Engineer: The site on this target, an EthD family reductase from Gammaproteobacteria, is mostly helical, with exposed carboxylates beside small or greasy side chains. How does an antibody cover such a surface when burying a charge costs it its water?

The target sequence, possibly one domain of the protein: MNSLIVKYKKPDSVDDFMTAYQESHLPKVQQLKGLVSATYYLLDSDEDEFLMCIASFETSEALESALGSDIGQALAAEAEQLATRGLSISTATTYEVLK

The starting Fv, heavy chain (HC) and light chain (LC): VH: EVQLVESGGGLVKPGGSLKLSCTASGFTFSDYIMSWVRQTPEKRLEWVAFILLSGSFKYYPDTVKGRFTISRDNAENTLYLQMSSLKSEDTAIYYCARKDDDGIQYWGLGTTLTVSS VL: DIQMTQSPSSLSASLGGRVTITCKASQDVRNYLAWYQHKPGKGPRLLIHYANNLLPGIPSRFSGSGSGRDYSFSISNLEPEDVATYYCLQSYGPKSFGAGTKLELK

A model of the two together, with the target as the first chain:
Amino acid sequence: MNSLIVKYKKPDSVDDFMTAYQESHLPKVQQLKGLVSATYYLLDSDEDEFLMCIASFETSEALESALGSDIGQALAAEAEQLATRGLSISTATTYEVLK
Amino acid sequence: EVQLVESGGGLVKPGGSLKLSCTASGFTFSDYIMSWVRQTPEKRLEWVAFILLSGSFKYYPDTVKGRFTISRDNAENTLYLQMSSLKSEDTAIYYCARKDDDGIQYWGLGTTLTVSS
Amino acid sequence: DIQMTQSPSSLSASLGGRVTITCKASQDVRNYLAWYQHKPGKGPRLLIHYANNLLPGIPSRFSGSGSGRDYSFSISNLEPEDVATYYCLQSYGPKSFGAGTKLELK
């Protein structure tokens, strides 16, 4: 299983971020072709990071196809606009510890 | 008025390299996803690459992955396509395109790449 | 990936007439289907997005319909400026175009 990991630094306005994230961003995530699961985490560390989203796909090919779609492109552009203080995007291979 | 002007096309031998440029005007360049699309001699349209607003993310189909690199200079309002290891099947008219919410609404006039022995 | 089968490859029709072009996708594209007009020496022009939504400034004689895997594009009251090649594009997956339909006037 392959995952896309998006981490957001704390934005200039948390309220504006969460409104757009919940009302616009997350509904689009649910429409991604080949999406197996998606989970986001509100981070409460001293670090500058605020929110992390993990979107999982069965294969790297499914993940790449989702990124190339109009839904994927719209999500990526929206994420850059939501991330007023920045974001990072990475991919990972997912290994299950507990079934 | 939105304008996209491609340049840098030409004749290249197989295995060669070439860099295309696209100068944008009439809009805030850094606010838009930009793309390259090509038309083959058989009149098929093929998507080649896209790049996010800041250039932080780039995406390519398998046909060009590893050989082509899209990039942008937002200070100069310019989109680039660096092509290497060129093949005869890369012969095409290459269009610079701006992606809007409704799709690819603005296209340049294209620049022609010919890859021939 | 998603393949688009566009039919017919060419059309010849009379002024004032009506033509229909179809695209069939290899899988459901959830209405992420657009229609483009392309004339030699110009960039493609987006006519219809999301299967049936006309772009601002596009005449109402252009229309799109369909869902799932099966989509249609029609031009009524054909005019000389409609001579062009027309393409469908799916964007539910990585973008892929139909092979195109060349429209000529009789």

Analyst: It has to balance polar partners against close packing. The structures and the gains or losses in binding are all computed, with no measurement to confirm them. Numbering is sequential along each chain, and antibody residues carry HC or LC.

Engineer: Take HC Asp31Ser, in CDR-H1. The aspartate has no lasting contact with the target.

Analyst: Predicted binding is essentially unchanged. Serine makes no steady contact either, so the position seems to lie outside the interface. The starting design stays.

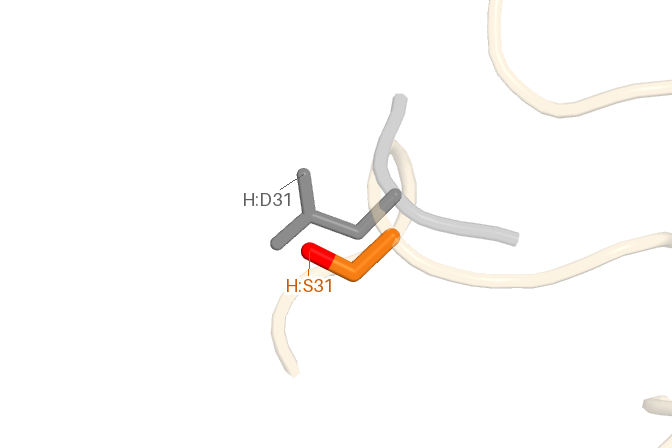
HC Asp31Ser, with the old side chain gray and the new one orange; target residues, blue in close-ups, are too distant to appear here. These views use one predicted model apiece and draw its polar contacts as dashes; the text goes by what most predictions agree on, which may be fewer bonds.

Engineer: What about HC Tyr59Asn? This CDR-H2 tyrosine hydrogen-bonds to the backbone of target Glu64 and lies against Glu64, Leu67 and Gly68.

Analyst: The edit is predicted to diminish binding sharply and is dropped. No reliable pose emerges. Asparagine can hydrogen-bond, but probably lacks the reach and the flat surface to cover this stretch of helix.

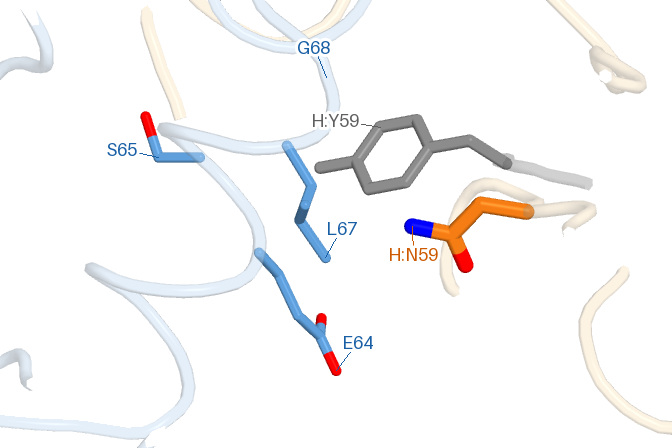
HC Tyr59Asn beside target Glu64, Ser65, Leu67 and Gly68.

Engineer: Suppose HC Ser54Gly comes with LC Gly93Arg. The serine, in CDR-H2, hydrogen-bonds to target Glu80. The glycine, in CDR-L3, only grazes target Ser65, Gly68 and Ser69.

Analyst: That design is a far poorer predicted binder, and neither edit is kept. Its placement is too uncertain to read contacts from. One edit removes a hydroxyl and the other adds a long cation, and this design alone cannot separate their effects.

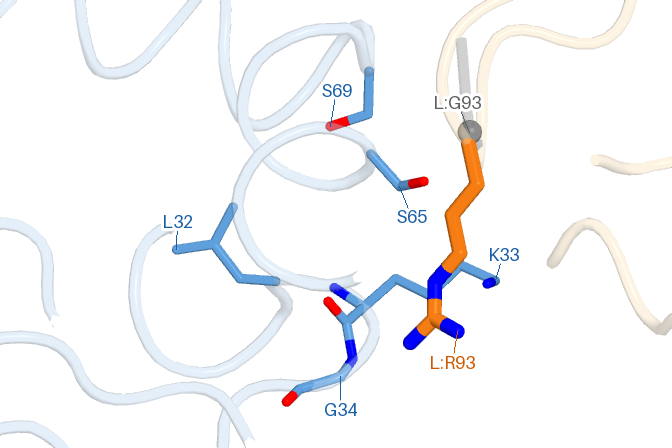
LC Gly93Arg laid onto the earlier design's pose, near target Lys33, Ser65 and Ser69.

Engineer: And LC Ser91Phe? This CDR-L3 serine rests against target Asp70, hydrogen-bonding to it both backbone to backbone and through side chains.

Analyst: It is expected to reduce affinity greatly, so serine stays. There is no trustworthy pose, but a bulky ring plausibly crowds Asp70 and pushes the paired backbones apart.

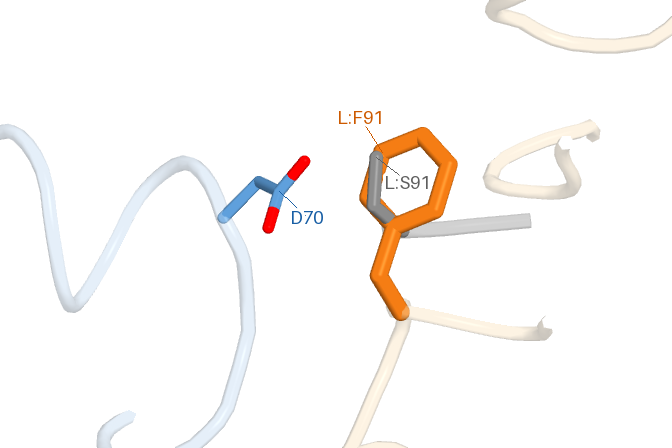
LC Ser91Phe beside target Asp70.

Engineer: Further along that loop, LC Pro94 sits against target Ser65. How does LC Pro94Ala fare?

Analyst: It is predicted to stabilize the complex and becomes the best design so far. LC Ala94 keeps the packing and hydrogen-bonds through its backbone to both the backbone and side chain of target Ser65. Proline has no amide hydrogen to donate, so restoring one is a likely reason. LC Lys95 also gains a bond to the backbone of target Gly68, and HC Asp62 is no longer close to the like charge of target Glu64.

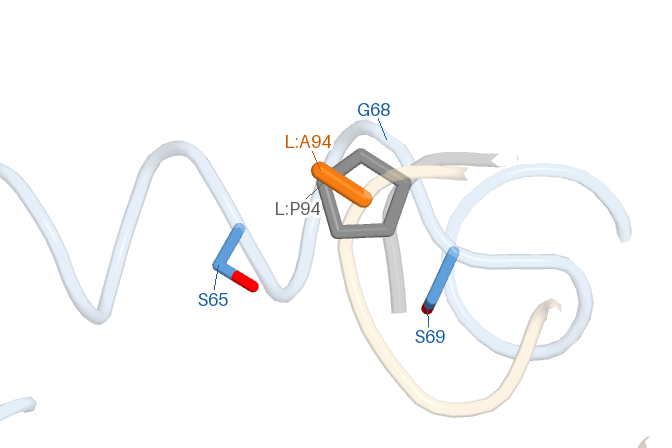
LC Pro94Ala with target Ser65, Gly68 and Ser69.

Engineer: Onto that go LC Tyr32Met and LC Gly93Glu. The CDR-L1 tyrosine covers target Asp70 and Ile71, while the glycine brushes target Lys33, Ser65, Gly68 and Ser69.

Analyst: The pair is inferior by the score and is set aside. LC Met32 covers the same residues, and LC Glu93 forms a salt bridge with target Lys33 and a hydrogen bond with Ser65. However, LC Ile2 loses its packing on Lys33, and HC Asp62 again nears target Glu64. Attractive new bonds may not repay the rearrangement, though either edit could be responsible.

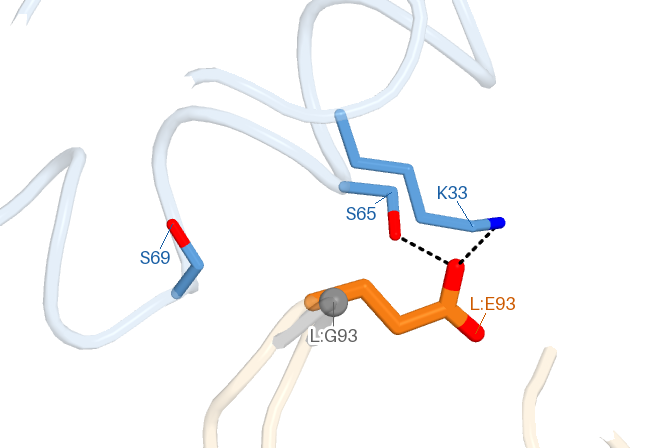
LC Gly93Glu with target Lys33, Ser65 and Ser69.

Engineer: Consider LC Tyr92Ser with LC Gly93Ile. The tyrosine leans on target Lys33 and Ile71, and the glycine has only its glancing contacts.

Analyst: Together they are predicted to destabilize the complex severely, and both are discarded. LC Ser92 hardly reaches the target. LC Ile93 packs against target Lys33 and Ser65, but LC Ala94 loses a hydrogen bond to Ser65 and LC Ile2 leaves Lys33. Lost aromatic cover and a crowded loop could both contribute.

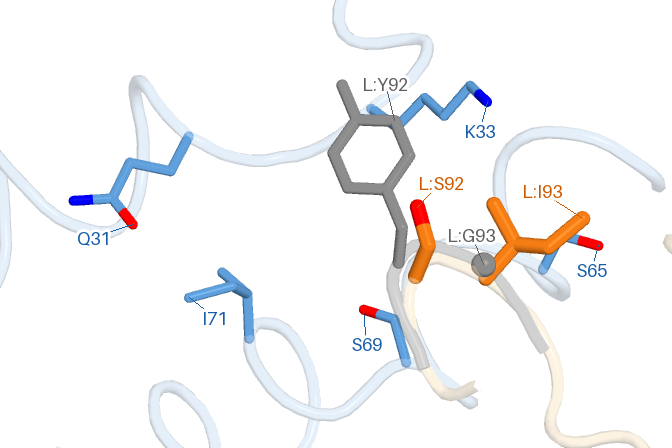
LC Tyr92Ser and LC Gly93Ile with target Gln31, Lys33, Ser65, Ser69 and Ile71.

Engineer: LC Lys95, also in CDR-L3, has a salt bridge with target Asp70 and hydrogen bonds to Gln73 and the Gly68 backbone. What does LC Lys95Gln do?

Analyst: It is about level by the score, so lysine remains. Glutamine merely skims those residues, and HC Tyr59 loses packing on target Glu64 and Gly68. The lysine's bonds seem worth little overall, perhaps because they only offset the cost of stripping water from its charge.

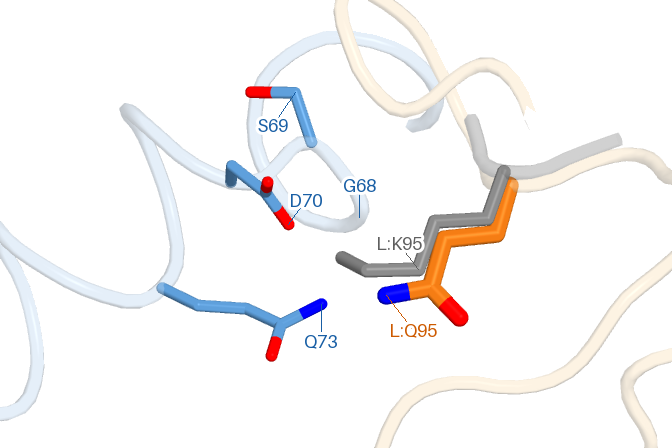
LC Lys95Gln with target Gly68, Ser69, Asp70 and Gln73.

Engineer: How about HC Ser54Ala? Here the serine hydrogen-bonds to target Glu80 through both backbone and side chain.

Analyst: Expected affinity hardly moves, and the edit is not adopted. Alanine makes only faint contact with Glu80, so these bonds appear dispensable, possibly because neighboring loop residues also serve the carboxylate.

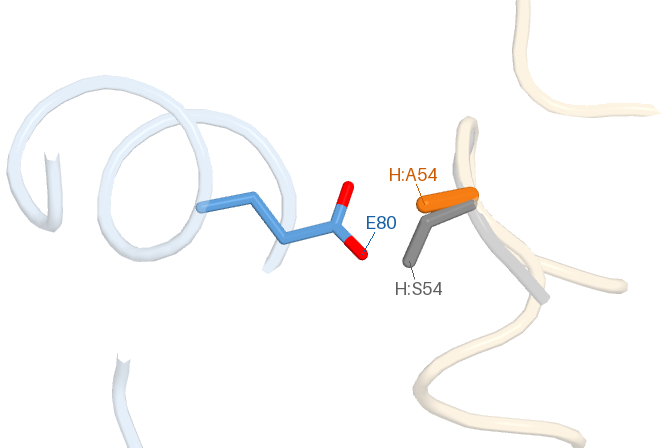
HC Ser54Ala beside target Glu80.

Engineer: And HC Ser54His, putting a ring in place of that same Glu80-bonded serine?

Analyst: It is a comparable predicted binder, and serine stays. Histidine rests against target Glu80 without the hydrogen bonds, which suggests the position has room for different sizes.

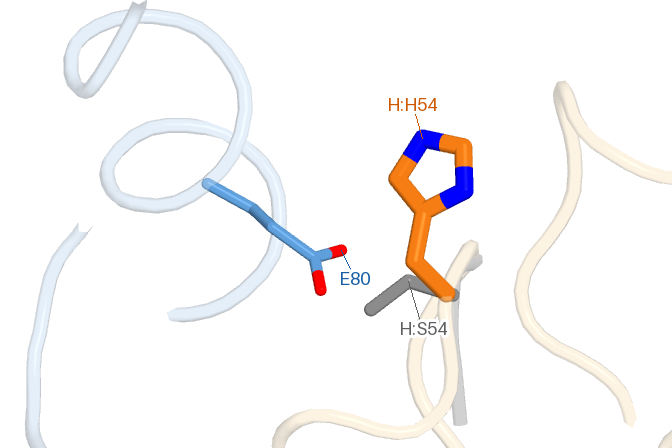
HC Ser54His beside target Glu80.

Engineer: What happens with LC Gly93Arg alone, replacing the glycine that skims target Lys33, Ser65, Gly68 and Ser69?

Analyst: It is predicted to diminish binding drastically and is rejected. No dependable pose forms. This edit could therefore account for the earlier loss alongside HC Ser54Gly. Since the glutamate and isoleucine designs also lose ground, limited room or a need for glycine's flexibility is a likelier common explanation than charge.

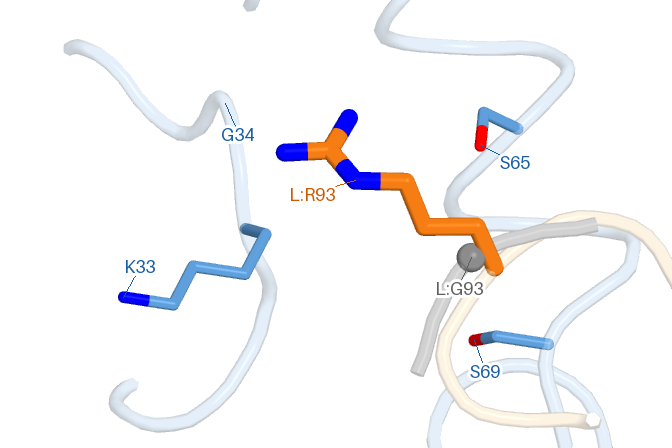
LC Gly93Arg near target Lys33, Gly34, Ser65 and Ser69.

Engineer: Now HC Ser54Asp with LC Lys95Arg. The serine bonds to target Glu80, and the lysine to target Gly68, Asp70 and Gln73.

Analyst: This combination is expected to reduce affinity and is not kept. LC Arg95 reproduces the lysine's bonds, whereas HC Asp54 sets a negative charge beside target Glu80, and HC Asp62 approaches target Glu64. Repulsion is the natural suspect, since alanine and histidine are tolerated at HC position 54, but the edits are not separated.

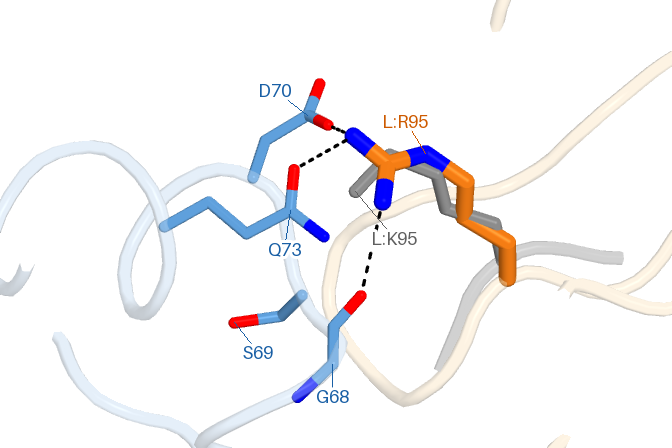
LC Lys95Arg with target Gly68, Ser69, Asp70 and Gln73.

Engineer: Take HC Leu52Ser with HC Ile104Leu. The leucine, in CDR-H2, packs against target Ala76. The isoleucine, in CDR-H3, has no steady contact.

Analyst: This design is far superior by the score and becomes the best design so far, with both edits carried forward. HC Ser52 hydrogen-bonds to target Glu80, and the backbones of HC Gly55 and HC Ser56 join in. HC Leu53 gains packing on target Gln81, though HC Tyr59 leaves target Leu67. The smaller side chain probably lets the loop close around the carboxylate. HC Leu104 makes no steady contact, but an indirect contribution cannot be excluded.

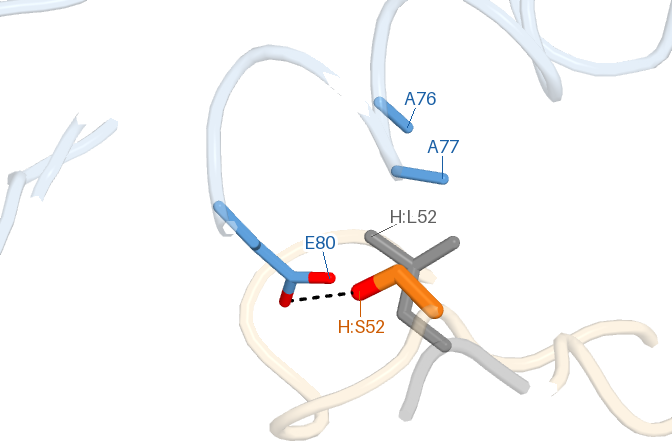
HC Leu52Ser with target Ala76, Ala77 and Glu80.

Engineer: In that loop, HC Ser56 now packs against and bonds to target Glu80, while HC Phe57 contacts target Ala76, Ala79, Glu80 and Ile89. What of HC Ser56Tyr with HC Phe57Arg?

Analyst: The result is a much poorer predicted binder, so both are dropped. HC Tyr56 bonds to the backbone of target Ala76 and touches Glu80, Leu87 and Ile89, while HC Arg57 just grazes target Leu67. The Glu80 bonds from HC positions 55 and 56 disappear. The pair probably both loosens the hold on the carboxylate and fits the hydrophobic patch badly.

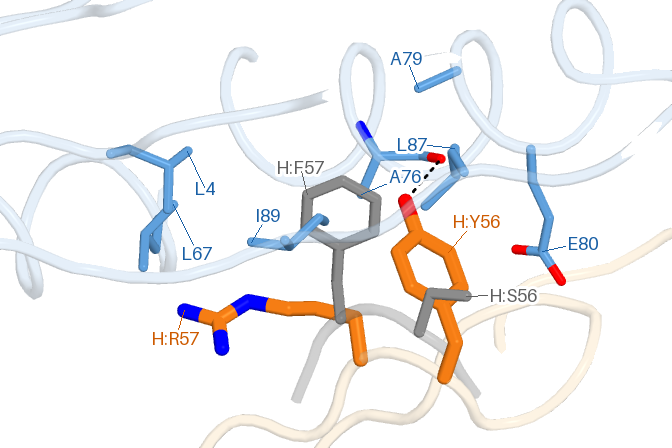
HC Ser56Tyr and HC Phe57Arg with target Leu67, Ala76, Ala79, Glu80, Leu87 and Ile89.

Engineer: And HC Phe57Arg with LC Gly93Tyr? That replaces the ring on the Ala76 and Ile89 patch, and the glycine skimming the target around Ser65.

Analyst: A large drop in affinity is expected, and neither edit survives. The pose is unresolved. A charge on a greasy patch and bulk in a tight loop are both plausible causes.

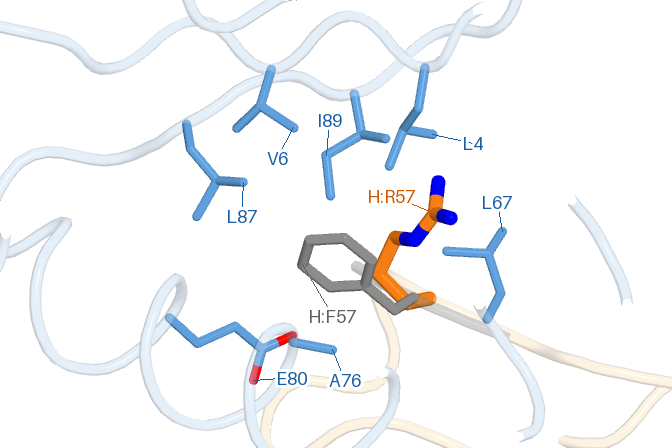
HC Phe57Arg near target Val6, Leu67, Ala76, Glu80 and Ile89.

Engineer: HC Ser52 hydrogen-bonds to target Glu80. How does HC Ser52Asp compare?

Analyst: It is predicted to destabilize the complex strongly, so serine is retained. Aspartate presses its charge against target Glu80, HC Gly55 loses its bond there, and HC Phe57 slips off target Ala79. Although small and polar, aspartate replaces a hydrogen-bond donor with a likely source of repulsion.

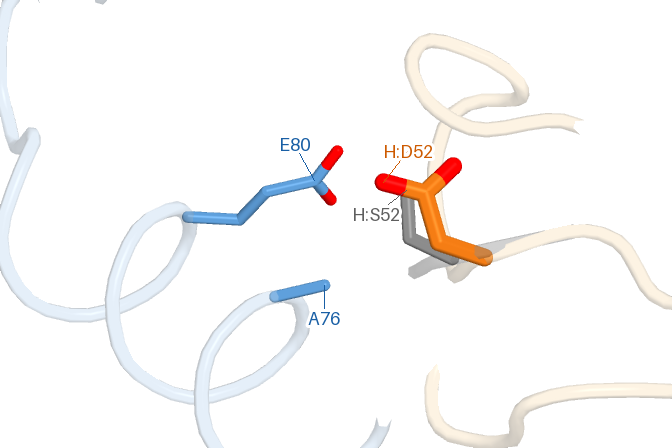
HC Ser52Asp with target Ala76 and Glu80.

Engineer: What about HC Phe57Leu alone, where the ring meets target Ala76, Ala79, Glu80 and Ile89?

Analyst: It is inferior by the score, and phenylalanine stays. Leucine touches target Leu67 and Ile89 but leaves the others, and the backbone bonds from HC Gly55 and HC Ser56 to Glu80 are lost. Hydrophobicity alone seems insufficient, as the ring may both fill the patch and brace the loop.

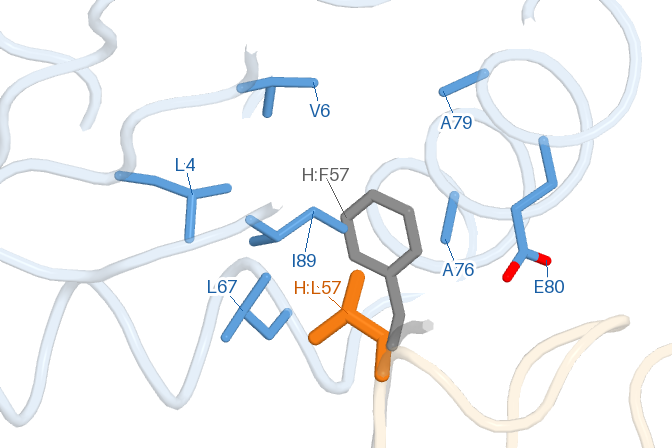
HC Phe57Leu with target Leu67, Ala76, Ala79, Glu80 and Ile89.

Engineer: Consider LC Lys95Phe, replacing the lysine that bonds to target Gly68, Asp70 and Gln73.

Analyst: It is predicted to boost binding and is kept. The ring packs against target Ser69, Asp70 and Gln73, and HC Phe57 gains contact with target Leu67. LC Ser91 retains only its backbone pairing with Asp70, and LC Tyr92 leaves target Ile71. Given that glutamine is neutral here, filling the space probably matters more than supplying a charge. In this design, HC Lys99 has a salt bridge with target Asp70.

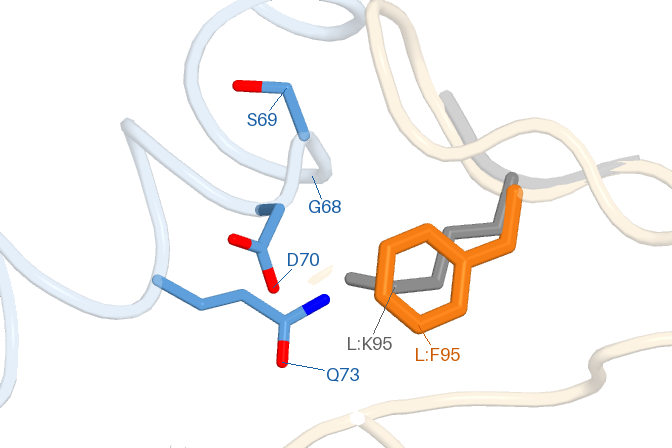
LC Lys95Phe with target Gly68, Ser69, Asp70 and Gln73.

Engineer: Which design is best overall?

Analyst: That one, carrying HC Leu52Ser, HC Ile104Leu, LC Pro94Ala and LC Lys95Phe. It is a far better predicted binder than the start, and its interface is modelled with confidence.

Its sequence: VH: EVQLVESGGGLVKPGGSLKLSCTASGFTFSDYIMSWVRQTPEKRLEWVAFISLSGSFKYYPDTVKGRFTISRDNAENTLYLQMSSLKSEDTAIYYCARKDDDGLQYWGLGTTLTVSS VL: DIQMTQSPSSLSASLGGRVTITCKASQDVRNYLAWYQHKPGKGPRLLIHYANNLLPGIPSRFSGSGSGRDYSFSISNLEPEDVATYYCLQSYGAFSFGAGTKLELK

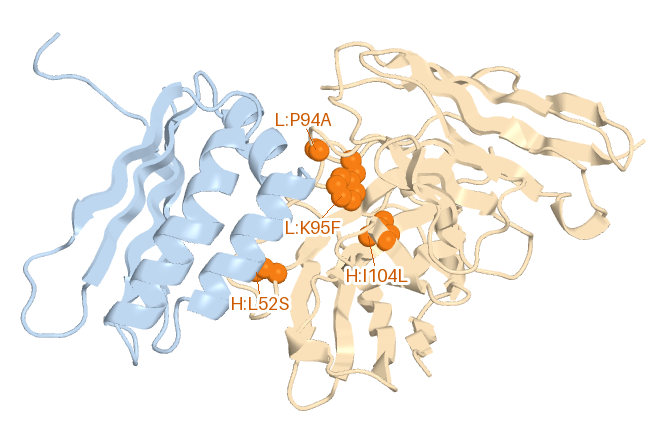
The final complex, with the target pale blue, the binder pale orange and side chains that differ from the start as orange spheres.

Engineer: So what does this target want from a binder?

Analyst: The predictions favor a CDR-H2 that surrounds target Glu80 with neutral hydrogen-bond donors, from a small serine at HC position 52 and the backbone of HC Leu53 through HC Ser56. They favor aromatic rings alongside: HC Phe57 on the hydrophobic patch around target Leu67, Ala76 and Ile89, and HC Tyr59 over target Glu64 and Gly68.

In CDR-L3, they favor a small LC Ser91 paired with the backbone of target Asp70, glycine at LC position 93, a free backbone amide at LC position 94 for target Ser65, and a ring at LC position 95. HC position 31 accepts serine, and HC position 54 accepts alanine or histidine. They disfavor acids beside target Glu80, bulk at LC positions 91 and 93, and replacing the CDR-H2 rings with smaller or charged side chains.